# A nanobody on an IrrE N-terminal-like domain

The surface covered by this nanobody belongs to an IrrE N-terminal-like domain-containing protein from Corynebacterium. It centers on the target's N-terminus and the hydrophobic face of its first helix, and extends onto neighboring helices on either side. The structures and all effects on binding are computational judgments, drawn from a prediction of each complex rather than from measurement.

Target sequence: MDLDKLADLIGVRVVETKDLHPSHAGMYIHRRRLILLRAGLDDWNRRSVFAHELAHAYYHDEKHGDPRIENRANRWAAQLLITEDDYRSAELIHGSHPGAIAHELGVNIDVVHTWCDIRIHAGASIPIKYQRES

Starting nanobody: EVQLVESGGGLVQPGGSLRLSCAASGRTDSIFAMGWFRQAPGKGRELVASILRPGGSTYYPDSVEGRFTISRDNAKRMVYLQMNSLRAEDTAVYYCAALARLSSTSSAMYWGQGTQVTVSS

The predicted pose of the binder on its target:
């Protein structure tokens, strides 16, 4: 998914800045329909953070730090960033190794974990490692 | 490959209403988002409404908020734009657009041919 095209279609402006709180790689300001991304993020981290902030734009989120809102954003971002075909192709190359799959797909490892968790609840086939975790 | 066909444009008096329709065909299961854009003579194309396929979240710019409503009918593969309280400044060619996901990192934007909306007394 081309995230810049999606931002344009949903009326969200994106700005890179050095002036974020050290604990935040990105932020969404609903009143301004503005995503702030920390300048200097590597490509896969930037893509993962950008998709997460787009989730807040999609849901019109105004609160920050609520675990339920953050989990919803993580799940939405994972489904945006990972297709089943691309996951299966990465798994064929690397096996059921989430770090290697994340590197292949250009996302943070947490995105891969979230995506796999969604598939378990949908009854879809998943890697053996994820199927056996409690 | 997505094809989009708009209909419902025409001439209307100020304060009137129109409903635009967009029929989608082809690989419509790949569509992530749809929207309506407009382009007035001598101006750039601007977004006036969008709707995301998952969950149906919508967006409107301030210029049309409260007057325009986007909706979808997935069974008929249709997207609609209900335009109320129309003004002369709403006169434009209106385009349906679809953002299709091709892969984890790529997408395509598809456009209809456009339908003319003219608001004149």
């Amino acid at each position: 998914m081309d995230l810049d095209k999606l931002a344009d279609l949903i009326g969200v402006r994106v700005v890179e800045t050095k002036d974020l709180h050290p604990s935040h790689a990105g932020m969404y300001i609903h009143r301004r329909r503005l995503i702030l991304l920390r300048a200097g993020l590597d490509d896969w981290n930037r893509r993962s953070v950008f998709a997460h902030e787009l989730a807040h734009a999609y849901y019109h989120d105004e609160k920050h730090g609520d675990p339920r809102i953050e989990n919803r954003a993580n799940r939405w971002a994972a489904q945006l960033l990972i297709t089943e075909d691309d996951y299966r192709s990465a798994e064929l190359i690397h096996g059921s190794h989430p770090g290697a799959i994340a590197h292949e797909l250009g996302v943070n490892i947490d995105v891969v974990h979230t995506w796999c968790d969604i598939r378990i609840h949908a009854g879809a086939s998943i890697p053996i490692k994820y199927q056996r975790e409690s | 490959e997505v094809q989009l066909v708009e209909s419902g444009g025409g001439l209307v008096q100020p304060g009137g209403s129109l409903r635009l329709s967009c029929a989608a065909s082809g690989r419509t299961d790949s569509i992530f988002a749809m929207g309506w854009f407009r382009q007035a003579p001598g101006k750039g194309r601007e977004l006036v409404a969008s709707i995301l396929r998952p969950g149906g979240s919508t967006y409107y710019p301030d210029s049309v908020e409260g007057r325009f409503t986007i909706s979808r009918d997935n069974a008929k593969r249709m997207v609609y734009l209900q335009m109320n309280s129309l003004r002369a400044e709403d006169t434009a060619v209106y385009y349906c657009a679809a953002l299709a996901r091709l892969s984890s990192t790529s997408s395509a934007m598809y456009w209809g041919q456009g339908t003319q909306v003219t608001v004149s007394s």

Numbering runs sequentially along each chain and follows no antibody scheme. At the start, the binder's Ala33, Phe37, Leu47, Ser50 and Leu99 surround target Leu9. CDR2 lies against target Ile10 and Tyr58, while CDR3 runs past target Met1 toward Asp86. Every replacement is made in the binder, on the current lead, meaning the best design so far.

## The Tyr58 edge and the N-terminus

We begin with Ser57 to Asp. This CDR2 serine rests on target Tyr58 and hydrogen-bonds to its backbone. In the modelled complex, the variant binds less favorably than the starting design. Asp57 still touches Tyr58, but its hydrogen bond is gone, as is a distant one from binder Ser104 to target Thr83. A negative charge may be poorly suited to this spot beside an aromatic ring and backbone carbonyls.

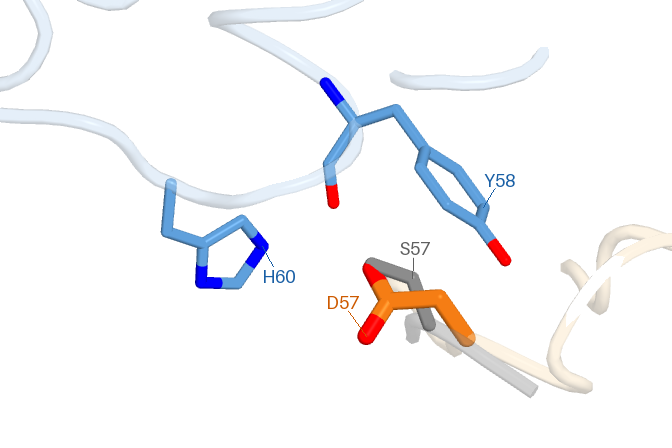
Ser57 to Asp beside Tyr58 and His60, with the old side chain gray, the new one orange and target residues blue. These views use one predicted model apiece and draw its polar contacts as dashes; a bond that most other predictions lack is treated as absent in the text.

The next variant pairs Arg101 to Asn with Ser104 to Ala, both in CDR3. Arg101 lies against target Met1 and Thr83 and hydrogen-bonds to the backbone of Gln79 and Leu80. Ser104 forms hydrogen bonds with target Met1, Arg47, Leu81, Thr83 and Asp86. Predicted binding drops steeply, and the binder has no reliable placement. Asparagine lacks arginine's reach and alanine has no hydroxyl, so either could loosen the loop.

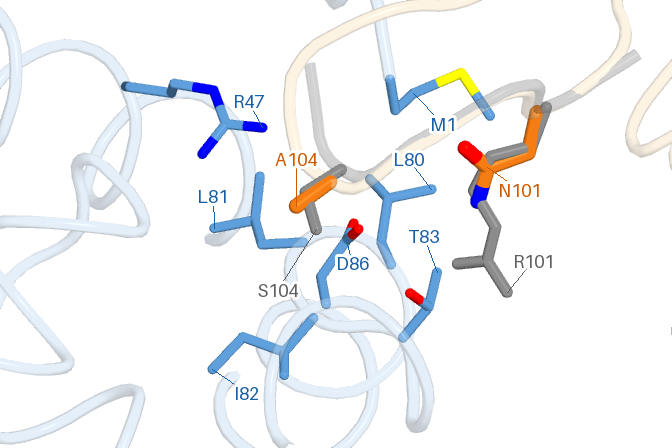
Ser104 to Ala and Arg101 to Asn, near target Met1, Arg47, Leu80, Thr83 and Asp86.

Now take Pro54 to Gly with Ser104 to Tyr. The backbone of Pro54 hydrogen-bonds to target Tyr58, and Ser104 sits in the polar network just described. Expected affinity stands far below that of the current lead, with the arrangement of the complex left uncertain. Glycine may make CDR2 too flexible, or tyrosine may be too long for the site by target Asp86.

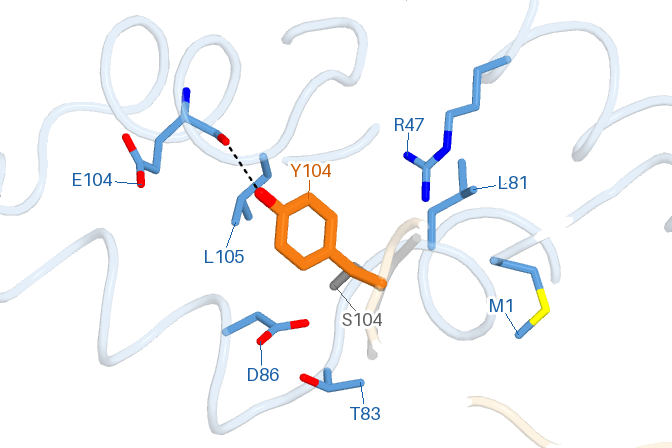
Ser104 to Tyr, near target Met1, Arg47, Asp86 and Leu105.

Gly56 to Ala comes together with Leu99 to Met. Gly56 only grazes target Tyr58, whereas Leu99 nestles among target Met1, Lys5, Leu6 and Leu9. The pair greatly weakens predicted binding, and no dependable docking emerges. Methionine may fit the helix less snugly than branched leucine, or alanine may strain the CDR2 turn.

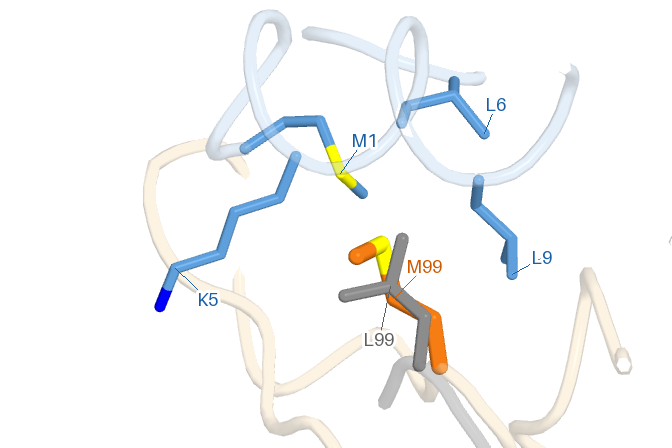
Leu99 to Met among target Met1, Lys5, Leu6 and Leu9.

## From Ile10 across to Asp86

One variant combines Phe32 to Tyr, Tyr59 to Leu, Leu99 to Gly and Arg101 to Ala. Phe32 touches target Met1, Leu6, Trp76 and Leu80, and Tyr59 touches target Ile10, Gly11 and Arg33. Leu99 and Arg101 both border target Met1. In simulation, this variant binds far less favorably than the current lead and has no trustworthy position on the target. Stripping away so much side-chain surface is a likely cause, though no single replacement can be blamed.

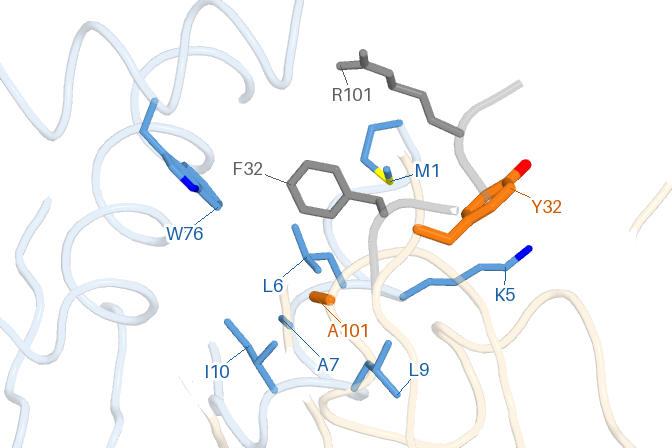
Arg101 to Ala and Phe32 to Tyr, overlaid on the earlier design's pose, with target Met1, Leu6, Leu9 and Trp76.

Consider Tyr59 to Phe, which removes only the hydroxyl from the ring touching target Ile10, Gly11 and Arg33. Predicted binding rises, and this variant becomes the current lead. Phe59 keeps Ile10 but trades its other partners for target Ala57, Tyr58 and His60, while binder Leu47 also reaches Ile10. Without a hydroxyl that needs water or a bonding partner, the ring can probably settle further into this largely nonpolar patch.

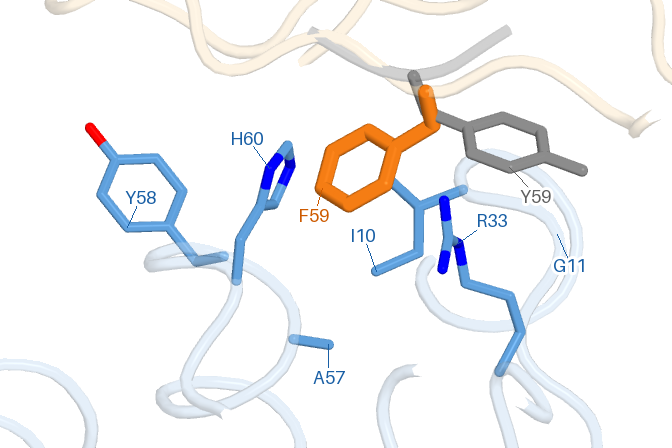
Tyr59 to Phe among target Ile10, Gly11, Arg33, Ala57, Tyr58 and His60.

Next come Leu52 to Ile, Pro54 to Arg, Ser57 to Ala and Ser104 to His. In the current lead, Leu52 touches target Ile10 and Tyr58, Pro54 has no consistent partner, Ser57 bonds to the Tyr58 backbone, and Ser104 holds its network around target Asp86. Computed affinity stands above that of the current lead, so the whole set is carried forward.

Ile52 and Ala57 rest on target Tyr58, and the Arg54 backbone hydrogen-bonds to it. His104 keeps backbone bonds to target Met1 and Arg47 and lies against Asp86 and Leu105. The serine side-chain bonds disappear, and binder Arg101 loosens its hold on target Gln79 and Leu80. Better shape fit may outweigh these losses, but the credit cannot be divided here. Since Ala57 also gives up the bond to Tyr58, that loss alone seems an incomplete explanation for the Asp57 result.

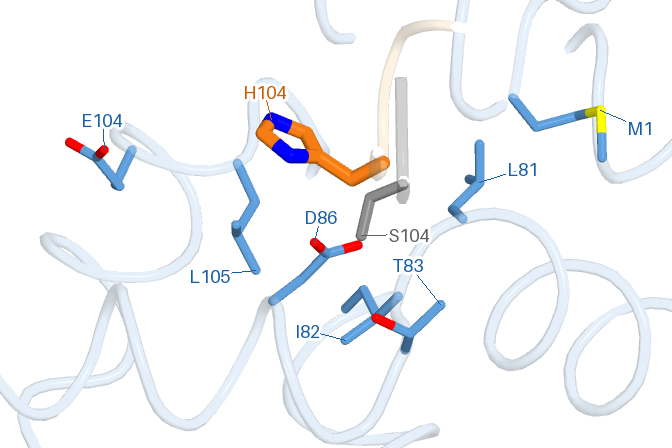
Ser104 to His, near target Met1, Thr83, Asp86 and Leu105.

## The loops around the first helix

Arg54 to Gln is tested with Leu99 to Pro. Arg54 meets target Tyr58 through its backbone, and Leu99 covers target Met1, Lys5, Leu6 and Leu9. Together the replacements sharply weaken predicted binding, leaving the binder's position unresolved. Proline would both shrink the hydrophobic contact and constrain the base of CDR3, although glutamine may contribute too.

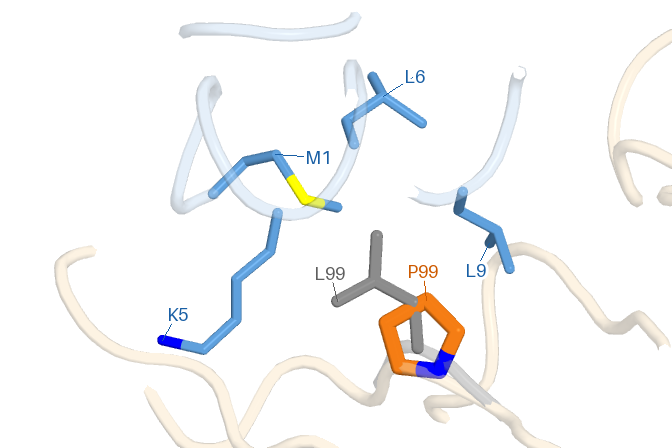
Leu99 to Pro, superimposed on the earlier design's pose, with target Met1, Lys5, Leu6 and Leu9.

Within CDR3, Ser103 to Gly accompanies Ala108 to Glu. Ser103 shares a backbone hydrogen bond with target Met1, and Ala108 has no regular contact. In the modelled complex, the variant binds more favorably, and it takes over as the current lead.

Gly103 only brushes target Met1, and Glu108 only brushes target Lys5. The clearer gains lie elsewhere. His104 gives up its backbone bond to target Arg47 but now hydrogen-bonds to Asp86 and the Leu105 backbone, and framework Glu65 forms a salt bridge with target Arg33. Glycine may let the loop seat the histidine better, and glutamate may complement the nearby lysine, but neither is tested alone.

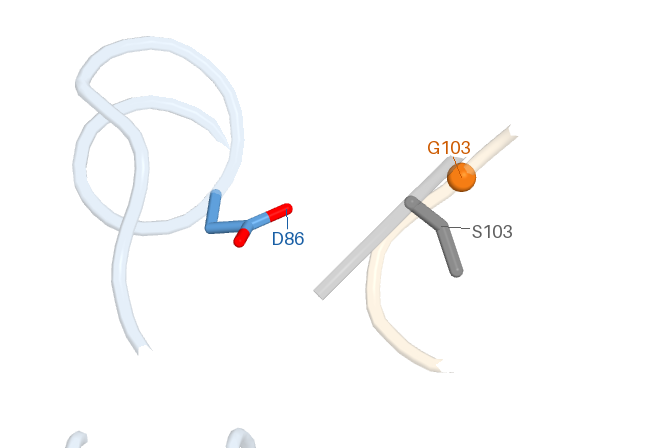
Ser103 to Gly, shown with target Asp86.

Arg54 to Tyr changes a residue whose link to target Tyr58 runs through the main chain. Predicted binding drops steeply. Tyr54 loses that hydrogen bond and makes only glancing contact with Tyr58. The bulky ring may displace the turn, which would show how a side chain can matter even where the backbone does the bonding.

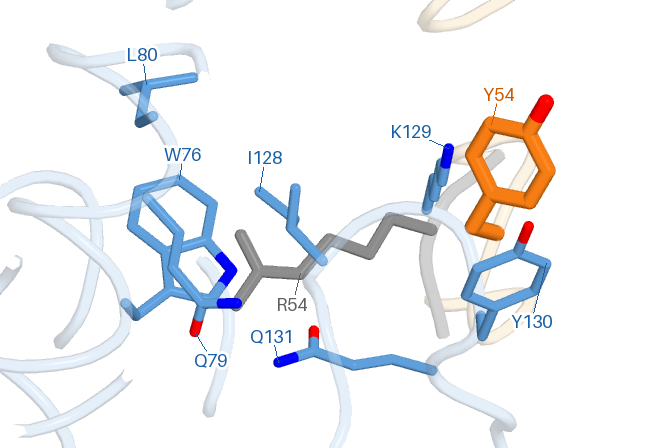
Arg54 to Tyr, with target Trp76, Gln79, Leu80 and Tyr130.

Another variant brings Ala33 to Tyr, Thr58 to Asn, Thr105 to Ser and Glu108 to Arg. Ala33 sits directly against target Leu9. The others make light contact: binder Thr58 with target His60, binder Thr105 with target Met1, Asp2 and Arg47, and Glu108 with target Lys5. Expected affinity falls far below that of the current lead, and the complex cannot be modelled with confidence. Tyrosine could crowd Leu9 and arginine could repel Lys5, but these remain suspicions.

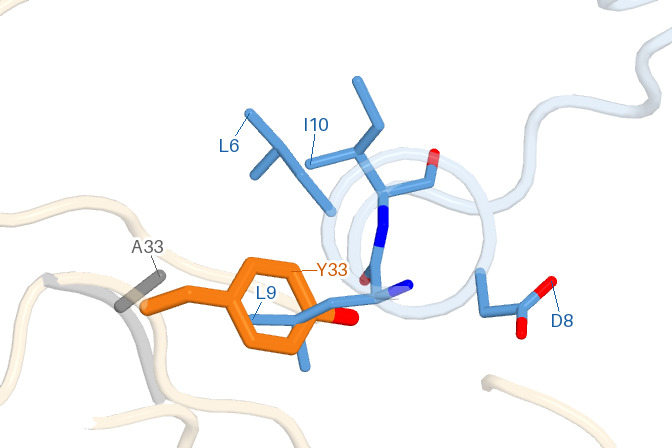
Ala33 to Tyr, overlaid on the earlier design's pose, with target Leu6, Asp8, Leu9 and Ile10.

## CDR2 side chains at Ile10 and Tyr58

Phe59 to Leu exchanges the ring touching target Ile10, Tyr58 and His60 for an aliphatic side chain. The replacement greatly weakens predicted binding. Leu59 still reaches Ile10 and His60 but no longer Tyr58. Read alongside the tyrosine comparison, this suggests that the site prefers a broad, flat ring with no polar tip.

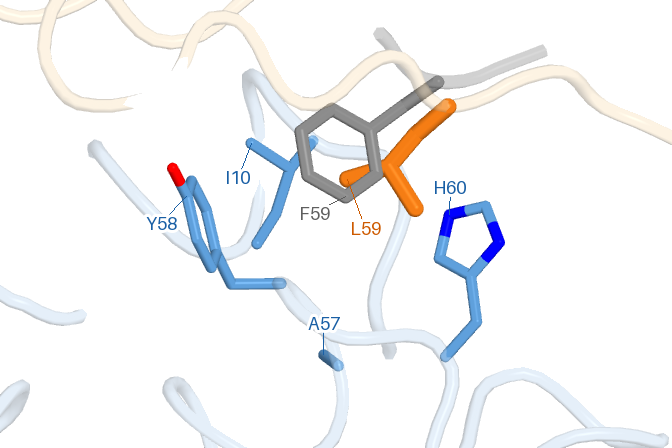
Phe59 to Leu beside target Ile10, Ala57, Tyr58 and His60.

Ile52 to Leu restores the starting residue at a position resting on target Tyr58. In simulation, the variant binds far less favorably than the current lead. Leu52 also touches Tyr58, so the contacts do not explain the difference. Isoleucine branches closer to the backbone and may brace CDR2 better in this setting.

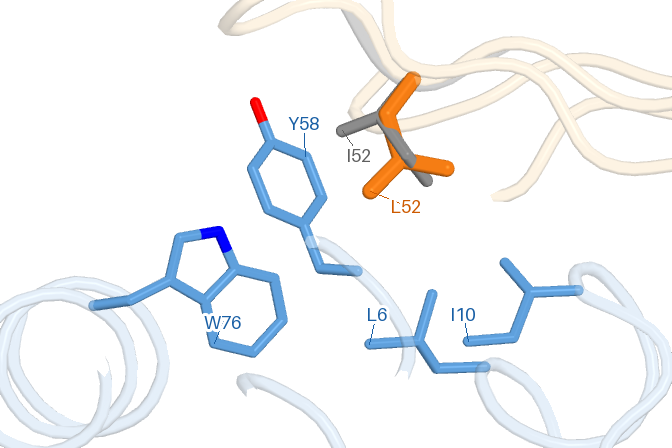
Ile52 to Leu, with target Leu6, Ile10, Tyr58 and Trp76.

## The CDR3 and CDR2 flanks of the site

Ser107 to Ala removes a hydroxyl near the target's N-terminus. The serine touches target Met1, hydrogen-bonds to the Asp2 backbone, and uses its own backbone to bond with Lys5. Predicted binding drops heavily. Ala107 keeps the Lys5 bond and touches Asp2, but loses the Asp2 hydrogen bond and the Met1 contact. Binder His104 regains its bond to target Arg47, evidently without compensating. The hydroxyl probably pins CDR3 to the start of the helix.

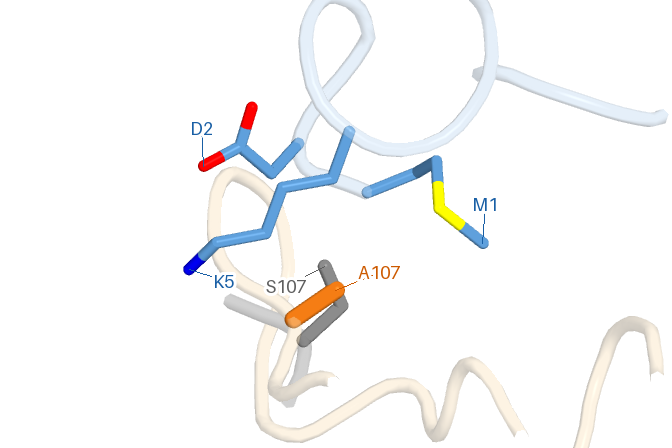
Ser107 to Ala beside target Met1, Asp2 and Lys5.

Phe32 to Tyr is now combined with the reversions Arg54 to Pro, Phe59 to Tyr and His104 to Ser. On the target, Phe32 touches Met1, Leu6 and Leu80, Arg54 bonds to Tyr58, Phe59 spans Ile10, Tyr58 and His60, and His104 engages Met1, Asp86 and Leu105. Computed affinity stands far below that of the current lead.

Pro54 keeps the backbone bond, but Tyr32 loses target Leu80, Tyr59 leaves Tyr58 and His60, and Ser104 misses Leu105. Also gone are the Glu65 salt bridge and the contacts of binder Leu47 with target Ile10 and of Ser107 with target Met1. The cost is probably spread over several sites.

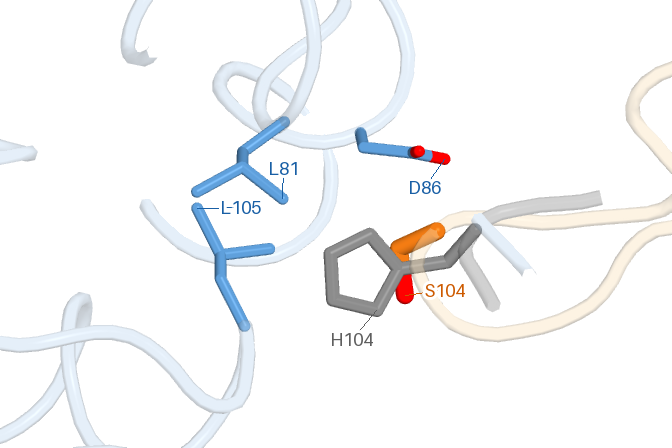
His104 to Ser, with target Leu81, Asp86 and Leu105.

A related variant makes Arg54 to Pro, Phe59 to Tyr, Gly103 to Ser and His104 to Ser. Gly103 lightly touches target Met1, and the other residues start with the contacts just described. These replacements strongly weaken predicted binding.

Ser103 and Ser104 recover their original hydrogen bonds, binder Arg101 bonds to target Gln79 again, and Ile52 reaches target Ile10. Yet Tyr59 turns back toward target Gly11 and Arg33, and both the contact with target Leu105 and the Glu65 salt bridge vanish. A richer hydrogen-bond network apparently does not make up for the fit of the current lead.

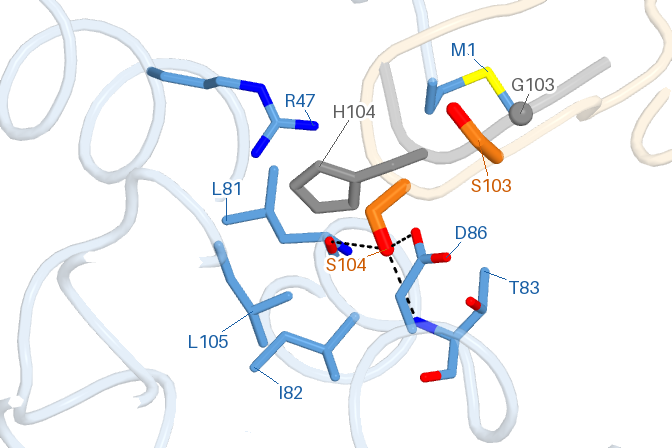
His104 to Ser and Gly103 to Ser, near target Met1, Arg47, Thr83, Asp86 and Leu105.

Now combine Ala33 to Thr, Gly55 to Asp, Phe59 to Asp and Ser107 to Asn. Ala33 meets target Leu9, Gly55 skims target Tyr58, Phe59 covers the patch by target Ile10, and Ser107 holds the N-terminus. This variant is predicted to bind far less favorably than the current lead, and it finds no convincing binding mode. A charge in place of the Phe59 ring is a plausible cause, as is disturbing Ser107, though neither is isolated here.

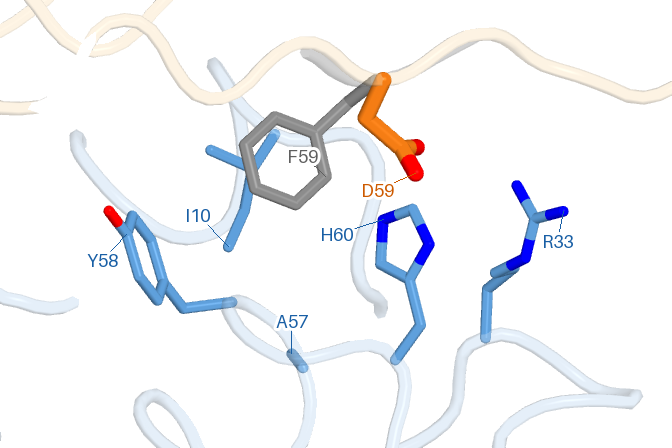
Phe59 to Asp, superimposed on the earlier design's pose, with target Ile10, Arg33, Tyr58 and His60.

## The interface as a whole

The best design overall carries Leu52 to Ile, Pro54 to Arg, Ser57 to Ala, Tyr59 to Phe, Ser103 to Gly, Ser104 to His and Ala108 to Glu. It is predicted to bind far better than the starting nanobody, with a confidently modelled interface.

Final nanobody: EVQLVESGGGLVQPGGSLRLSCAASGRTDSIFAMGWFRQAPGKGRELVASIIRRGGATFYPDSVEGRFTISRDNAKRMVYLQMNSLRAEDTAVYYCAALARLGHTSSEMYWGQGTQVTVSS

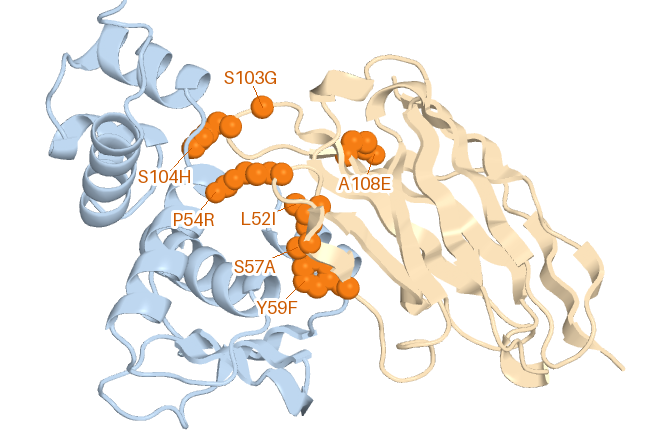
The final complex, with the target pale blue, the binder pale orange and the side chains that differ from the start as orange spheres.

The predictions favor a close, mostly nonpolar cover over target Met1, Leu6 and Leu9, supplied by the binder's Phe32, Ala33, Phe37, Leu47 and Leu99, with Ser50 bonding to the Leu9 backbone. Every variant altering binder position 32, 33 or 99 fares badly, though always alongside other replacements.

Around target Ile10 and Tyr58, single replacements give firmer guidance. The predictions favor a nonpolar aromatic ring at binder position 59, isoleucine over leucine at 52, and arginine over tyrosine at 54. Position 57 accommodates a small neutral residue, while aspartate is disfavored.

In CDR3, they favor the Ser107 hydroxyl against the backbone of target Asp2. With less direct support, they also favor Arg101 reaching the target's Leu80 backbone and His104, preceded by glycine, spanning target Asp86 and Leu105. On this evidence, avoid crowding target Leu9, shrinking the ring at binder position 59 or making it polar, and adding hydrogen bonds at the expense of fit.